Mutating a minibinder against V-type ATP synthase subunit E

The target was V-type ATP synthase subunit E from Pseudomonadota.

Target sequence: MDTNQQLERLEAAILQRAQVLAETQQQAGQQQREKILADAAKRLRQQEERELAAAQIAAERVYQQRVQASEIKMQAELDQLRWSLVQTVMSDLREHFQQLTQQQTHYLTLLKQYLSHAVALFDQTELVVEVNRTDYELLSPQWNDLIEKITDKHCLLSVHSRSSMGGLLVHDLEDRIHVDNTFEGLVERLENELHQVIIAQLFAMTTPLRNV

Starting binder sequence: MSESYDELRKRFKRLSFSDKKKAMIMMKEVFKKGFIGMLEPDIDIEEANDKFLAGFEKALKEIEKK

Co-folded model of the target and the binder:
Amino acid sequence: MDTNQQLERLEAAILQRAQVLAETQQQAGQQQREKILADAAKRLRQQEERELAAAQIAAERVYQQRVQASEIKMQAELDQLRWSLVQTVMSDLREHFQQLTQQQTHYLTLLKQYLSHAVALFDQTELVVEVNRTDYELLSPQWNDLIEKITDKHCLLSVHSRSSMGGLLVHDLEDRIHVDNTFEGLVERLENELHQVIIAQLFAMTTPLRNV
Amino acid sequence: MSESYDELRKRFKRLSFSDKKKAMIMMKEVFKKGFIGMLEPDIDIEEANDKFLAGFEKALKEIEKK
Repeated sequence: MDTNQQLERLEAAILQRAQVLAETQQQAGQQQREKILADAAKRLRQQEERELAAAQIAAERVYQQRVQASEIKMQAELDQLRWSLVQTVMSDLREHFQQLTQQQTHYLTLLKQYLSHAVALFDQTELVVEVNRTDYELLSPQWNDLIEKITDKHCLLSVHSRSSMGGLLVHDLEDRIHVDNTFEGLVERLENELHQVIIAQLFAMTTPLRNV
Repeated sequence: MSESYDELRKRFKRLSFSDKKKAMIMMKEVFKKGFIGMLEPDIDIEEANDKFLAGFEKALKEIEKK
């Protein structure tokens, strides 16, 4: 093998190594570029997913706020209607009492029954009955006959008139114990029953909140 | 008695908001008659309560018909 052939082989080997190095560097650069782009795309998708999730949470919060506001408004309207209903019923009861007192025969029958009921609740045998001025004038002429048919107790019709729509109050001589069968006393008791027992139990619009 | 109230209360709670308002308005006369009756002597409390429950059920049936 002559010297010129050895130099040509050495030169070809050097050039082949240089080509392999150049190709390796070019492939490494392309792979690094592809990795940088892939990593950037991945980060961008992750950011988009986080932004979408945050927007969904924000939209849900707004929706829940609107639902709660609507529920509060509806409950307030039902509460207002319930109060208006109670006031209307109480007003109509007062009108009914006024009409009742103008029906003299029926009203006298009612007063006798209220008196009999009230007197029966006392152990005492001497009692005082208070009525309004109109009813005092109605009852006073006939009081002894009326009371004899109702009870064997001694009942005094007081000259001190009450300010009431009607009915009667009975108390003992010492004024310690009262039975209030006036229309005002009856209305007060019925209004409490309407609010606390019937209206609250029947027309409750929401489940009571648990105390936890 | 509380069983009848509970059944009617459950039916009332299932009504729409609009139908709840209608039911409460219809109940005005039922409440008025019931409480006027409690002012009369010799009231039968059980009979008055039964009439009240019947009135409430009637109001619910009329609203549920639509």

All structures and outcomes were computed rather than measured, so each statement about binding is a prediction drawn from a modelled interface.

Round 1 changed the binder's methionine 27 to isoleucine and phenylalanine 31 to arginine. Predicted binding was weaker, and the starting design remained the template. Met27 had rested on the target's Phe203, and Phe31 on its Leu194, Ile198, Ile199 and Phe203. The variant could not be placed reliably. A charge probably suited this oily patch poorly, although neither mutation was tested alone.

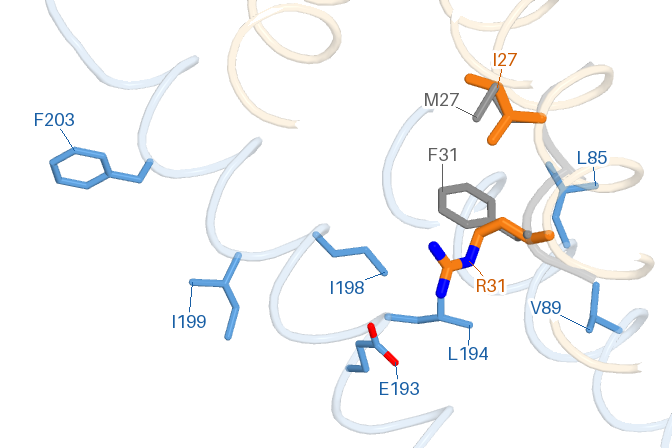
Binder methionine 27 to isoleucine and phenylalanine 31 to arginine near target Leu194, Ile198, Ile199 and Phe203, with old side chains gray, new ones orange and target residues blue. Here and below, any dashes link polar atoms that lie close in one sampled model; the discussion ignores those that don't recur across predictions.

Round 2 changed arginine 9 to aspartate and lysine 32 to leucine. The modelled interface improved, and both mutations entered the template. Position 9 exchanged the target's Leu202 for Met205, while Leu32 still lay against the target's Asp92 without lysine's salt bridge. That bridge was evidently dispensable here, but contacts also shifted elsewhere, and neither mutation could take sole credit.

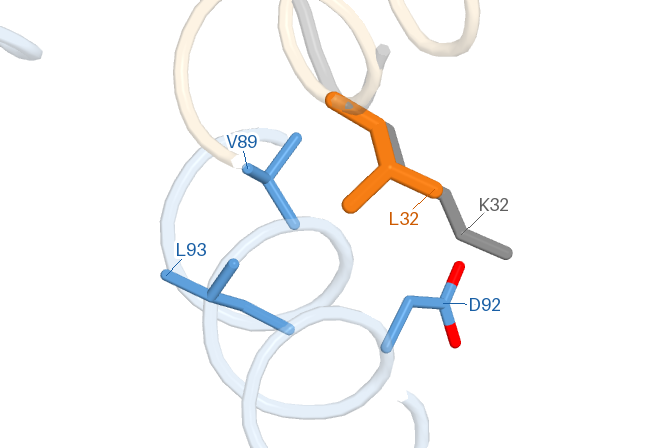
Binder lysine 32 to leucine beside target Val89, Asp92 and Leu93.

In round 3, phenylalanine 12 to asparagine and methionine 38 to histidine made predicted binding far weaker, and both were discarded. Phe12 had covered the target's Leu202 and Met38 its Leu190. No dependable complex emerged, perhaps because polar side chains made poor partners for these leucines.

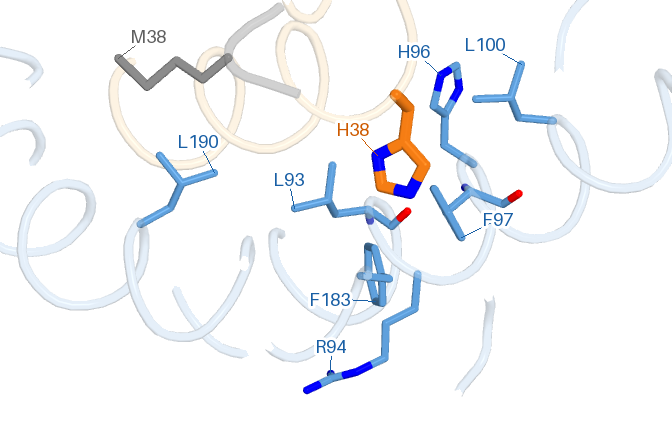
Binder methionine 38 to histidine, overlaid on the template's pose, near target Phe97, Phe183 and Leu190.

Round 4 combined phenylalanine 31 to tyrosine with phenylalanine 35 to leucine. Predicted binding was stronger, and this became the template. Tyr31 kept a ring against the target's Val89, met Ile199 and Phe203, and added a hydrogen bond to Glu191. Position 35 moved from the target's Leu190 and Leu194 to its Leu93, remaining in hydrophobic company.

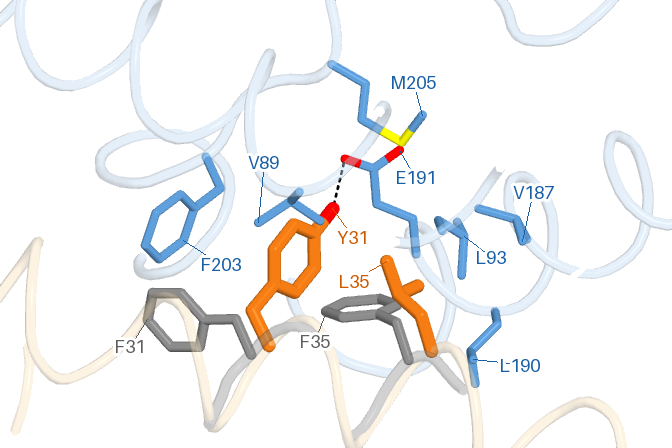
Binder phenylalanine 31 to tyrosine and phenylalanine 35 to leucine among target Val89, Leu93, Glu191 and Phe203.

Round 5 returned tyrosine 31 to phenylalanine. The modelled interface deteriorated, so tyrosine stayed. Without its hydroxyl, the ring lost the bond to the target's Glu191 and settled on Ile198 and Leu202, while the binder's Leu35, Met38 and Leu39 also lost contacts. This isolated the value of the hydroxyl, which probably helped align the binder's second helix.

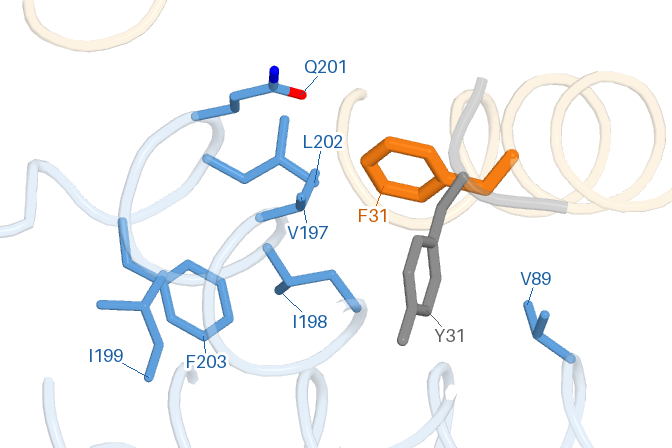
Binder tyrosine 31 to phenylalanine near target Val89, Ile198 and Leu202.

Round 6 changed isoleucine 25 to alanine and lysine 28 to leucine. Predicted binding was much weaker, and the template stood. Ile25 had only grazed the target's Leu81 and Leu85, whereas Lys28 had stretched across its Leu85, Thr88 and Val89. Losing lysine seemed the likelier cause, but the variant gave no trustworthy structure to examine.

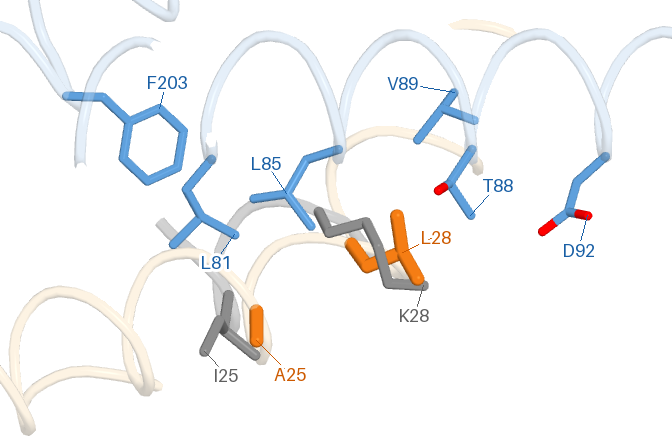
Binder isoleucine 25 to alanine and lysine 28 to leucine near target Leu81, Leu85, Thr88 and Val89.

In round 7, tyrosine 5 to phenylalanine left predicted binding about the same and was not adopted. Tyr5 had touched the target's Ile198, while Phe5 found no consistent partner, suggesting that this contact contributed little.

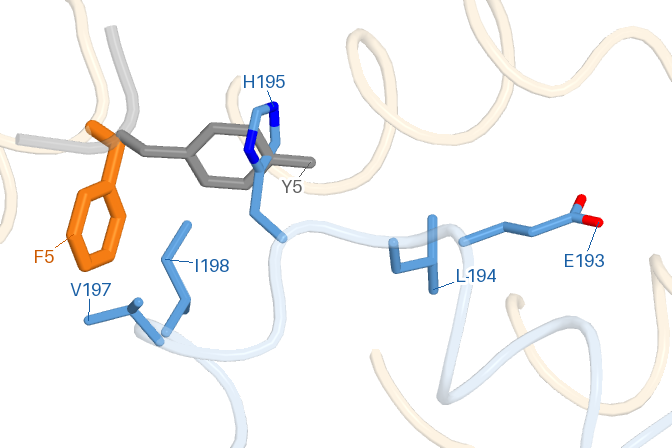
Binder tyrosine 5 to phenylalanine near target Val197 and Ile198.

Round 8 paired lysine 28 to alanine with asparagine 49 to leucine. The modelled interface deteriorated sharply, and neither was kept. Asn49 had rested on the target's Leu194, and alanine was presumably too short to replace Lys28 along the target's Leu85, Thr88 and Val89. The variant's placement was uncertain, and the two effects could not be separated.

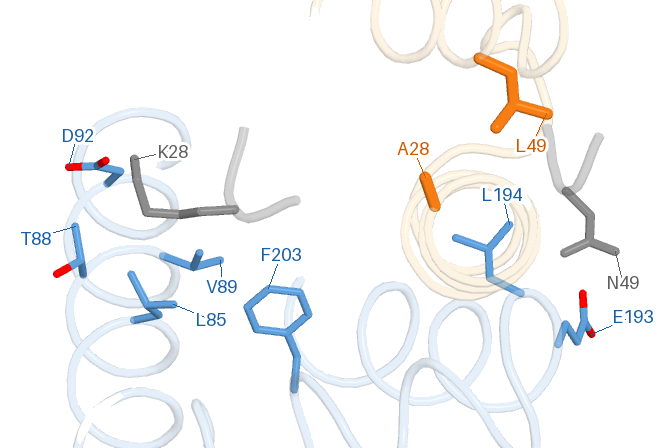
Binder lysine 28 to alanine and asparagine 49 to leucine, overlaid on the template's pose, near target Leu85, Val89 and Leu194.

Round 9 changed aspartate 9 to glutamine and lysine 21 to leucine. Far weaker predicted binding ruled out the pair. Asp9 had merely brushed the target's Val197 and Gln201, while Lys21 had leaned on its Leu81. No reliable arrangement was found, and the old contacts did not explain so large a loss.

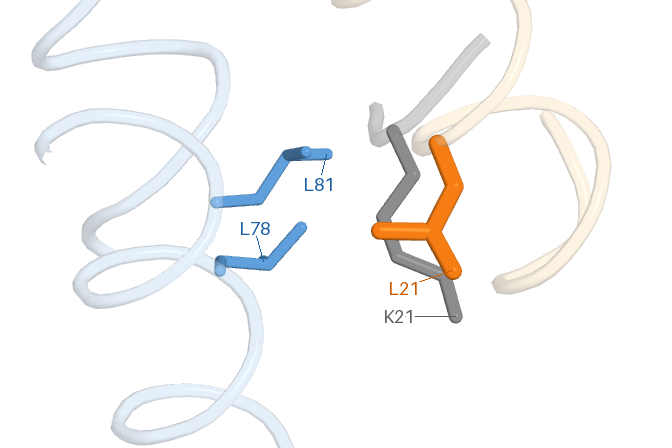
Binder lysine 21 to leucine beside target Leu78 and Leu81.

Round 10 changed isoleucine 45 to lysine. The modelled interface held about level, so the template retained isoleucine. Packing against the target's Glu193 gave way to a salt bridge with the same residue, apparently an even trade.

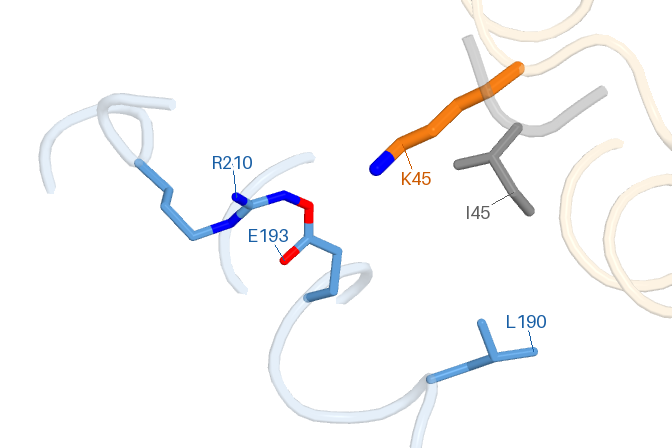
Binder isoleucine 45 to lysine near target Leu190 and Glu193.

With leucine 39 to glutamate in round 11, predicted binding became far weaker, and leucine stayed. Leu39 had nestled against the target's Phe97 and Phe183. Glu39 kept the backbone hydrogen bond to the target's Tyr114 but left those rings and hydrogen-bonded to His96, and the binder shifted. The aromatic site probably disfavored a carboxylate, which is costly to remove from water.

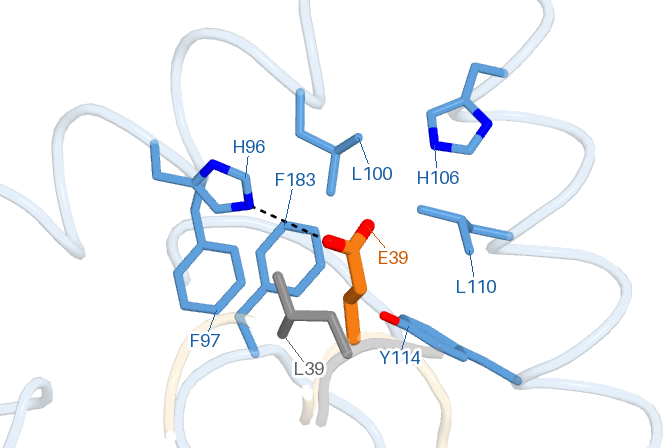
Binder leucine 39 to glutamate among target His96, Phe97, Tyr114 and Phe183.

Round 12 changed lysine 28 to threonine. The modelled interface deteriorated greatly, leaving the template as it was. Threonine reached the target's Leu85 but no longer Thr88 or Val89. This single mutation suggested that lysine's long, unbranched chain mattered as a packing surface, consistent with the earlier pairs containing leucine or alanine here.

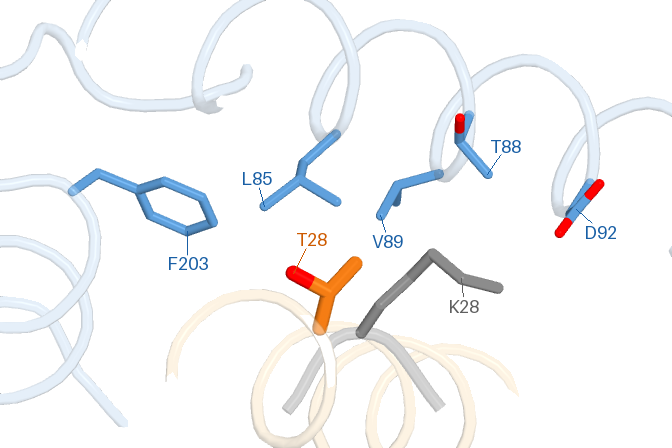
Binder lysine 28 to threonine beside target Leu85, Thr88 and Val89.

Round 13 introduced lysine 20 to aspartate and alanine 48 to leucine. Predicted binding was much weaker, and both were dropped. Lys20 had lain against the target's Leu78, and Ala48 had scarcely reached its Leu194. Lost packing at 20 or crowding at 48 were both plausible, but no convincing complex was available to distinguish them.

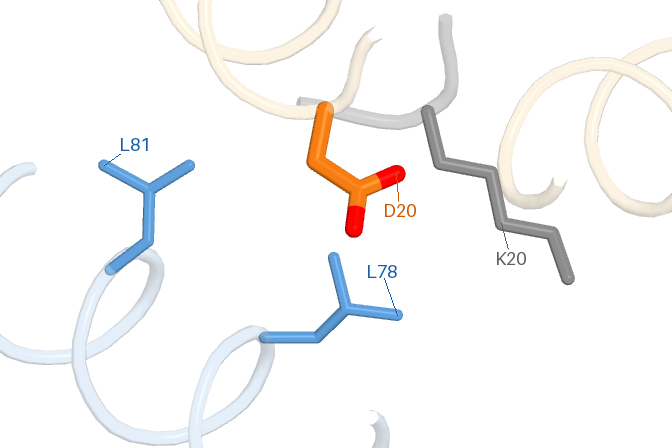
Binder lysine 20 to aspartate, overlaid on the template's pose, near target Leu78 and Leu81.

Round 14 changed asparagine 49 to lysine. Predicted binding grew stronger, and the mutation joined the template. Where asparagine had touched the target's Leu194, lysine lay along its Glu193 and formed a salt bridge. Elsewhere, binder Tyr5 gained target Val197, binder Leu39 gained target Leu186, and binder Pro41 made a backbone hydrogen bond to target His117. Combining charge pairing with packing may explain the difference from lysine at 45.

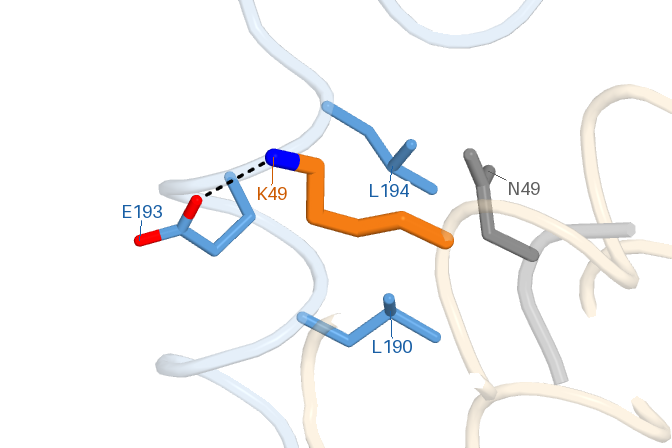
Binder asparagine 49 to lysine near target Glu193 and Leu194.

In round 15, phenylalanine 56 to tyrosine made no appreciable difference to predicted binding and was not carried forward. Either ring contacted the target's Val197 and Ile199, and the hydroxyl gained no target partner. The binder's Leu53 lost contact with that valine at little apparent cost.

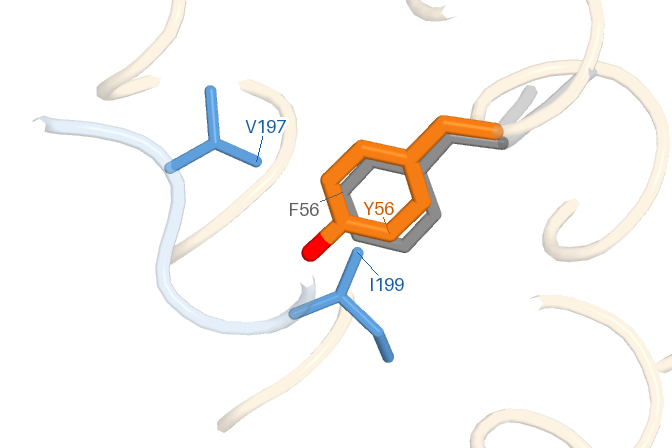
Binder phenylalanine 56 to tyrosine beside target Val197 and Ile199.

Round 16 changed methionine 38 to tyrosine. The modelled interface deteriorated, so methionine remained. Tyrosine kept the target's Leu190 and added Leu186, but distant contacts rearranged, with some gained while the binder's Met24 lost the target's Leu85 and Leu202. The bulky ring may have disturbed the seating of the helix.

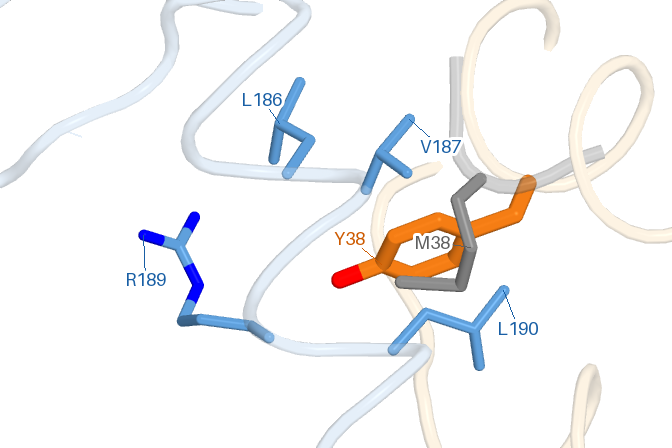
Binder methionine 38 to tyrosine near target Leu186 and Leu190.

The best design came from round 14, with far stronger predicted binding than the start. It carried arginine 9 to aspartate, phenylalanine 31 to tyrosine, lysine 32 to leucine, phenylalanine 35 to leucine and asparagine 49 to lysine.

Final binder sequence: MSESYDELDKRFKRLSFSDKKKAMIMMKEVYLKGLIGMLEPDIDIEEAKDKFLAGFEKALKEIEKK

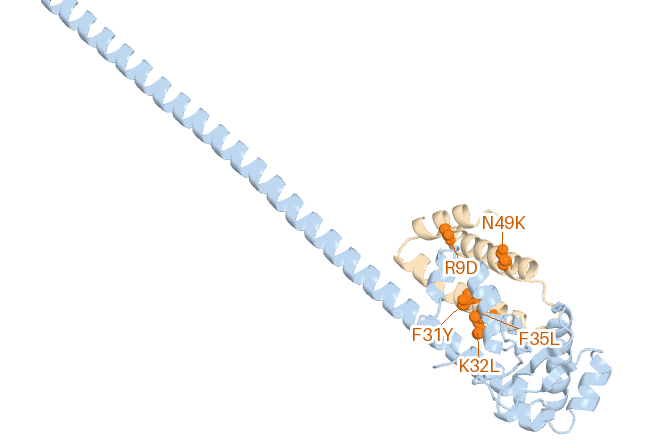
The whole final complex, with the target pale blue, the binder pale orange and side chains that differ from the start as orange spheres.

For this target, the predictions favored a largely hydrophobic second helix, with binder Phe17 and Met24 on the target's Met74 to Leu85 stretch, Leu32 and Leu35 on its Leu93, flexible Met38 on its Leu190, and Leu39 against its Phe97 and Phe183. The binder's Phe12, Phe52 and Phe56 added rings around the target's Ile199. Single mutations supported a hydrogen-bonding tyrosine at 31 facing target Glu191, a long lysine at 28 spanning target Leu85 and Val89, and a lysine at 49 paired with target Glu193.

The tested replacements at binder positions 5, 45 and 56 were tolerated. The predictions argued against negative charge at 39, shortening 28, removing the hydroxyl at 31 or placing a bulky ring at 38. Less certainly, since the evidence came from paired mutations, they also discouraged arginine at 31 and the replacement of the binder's Phe12, Lys20 or Lys21.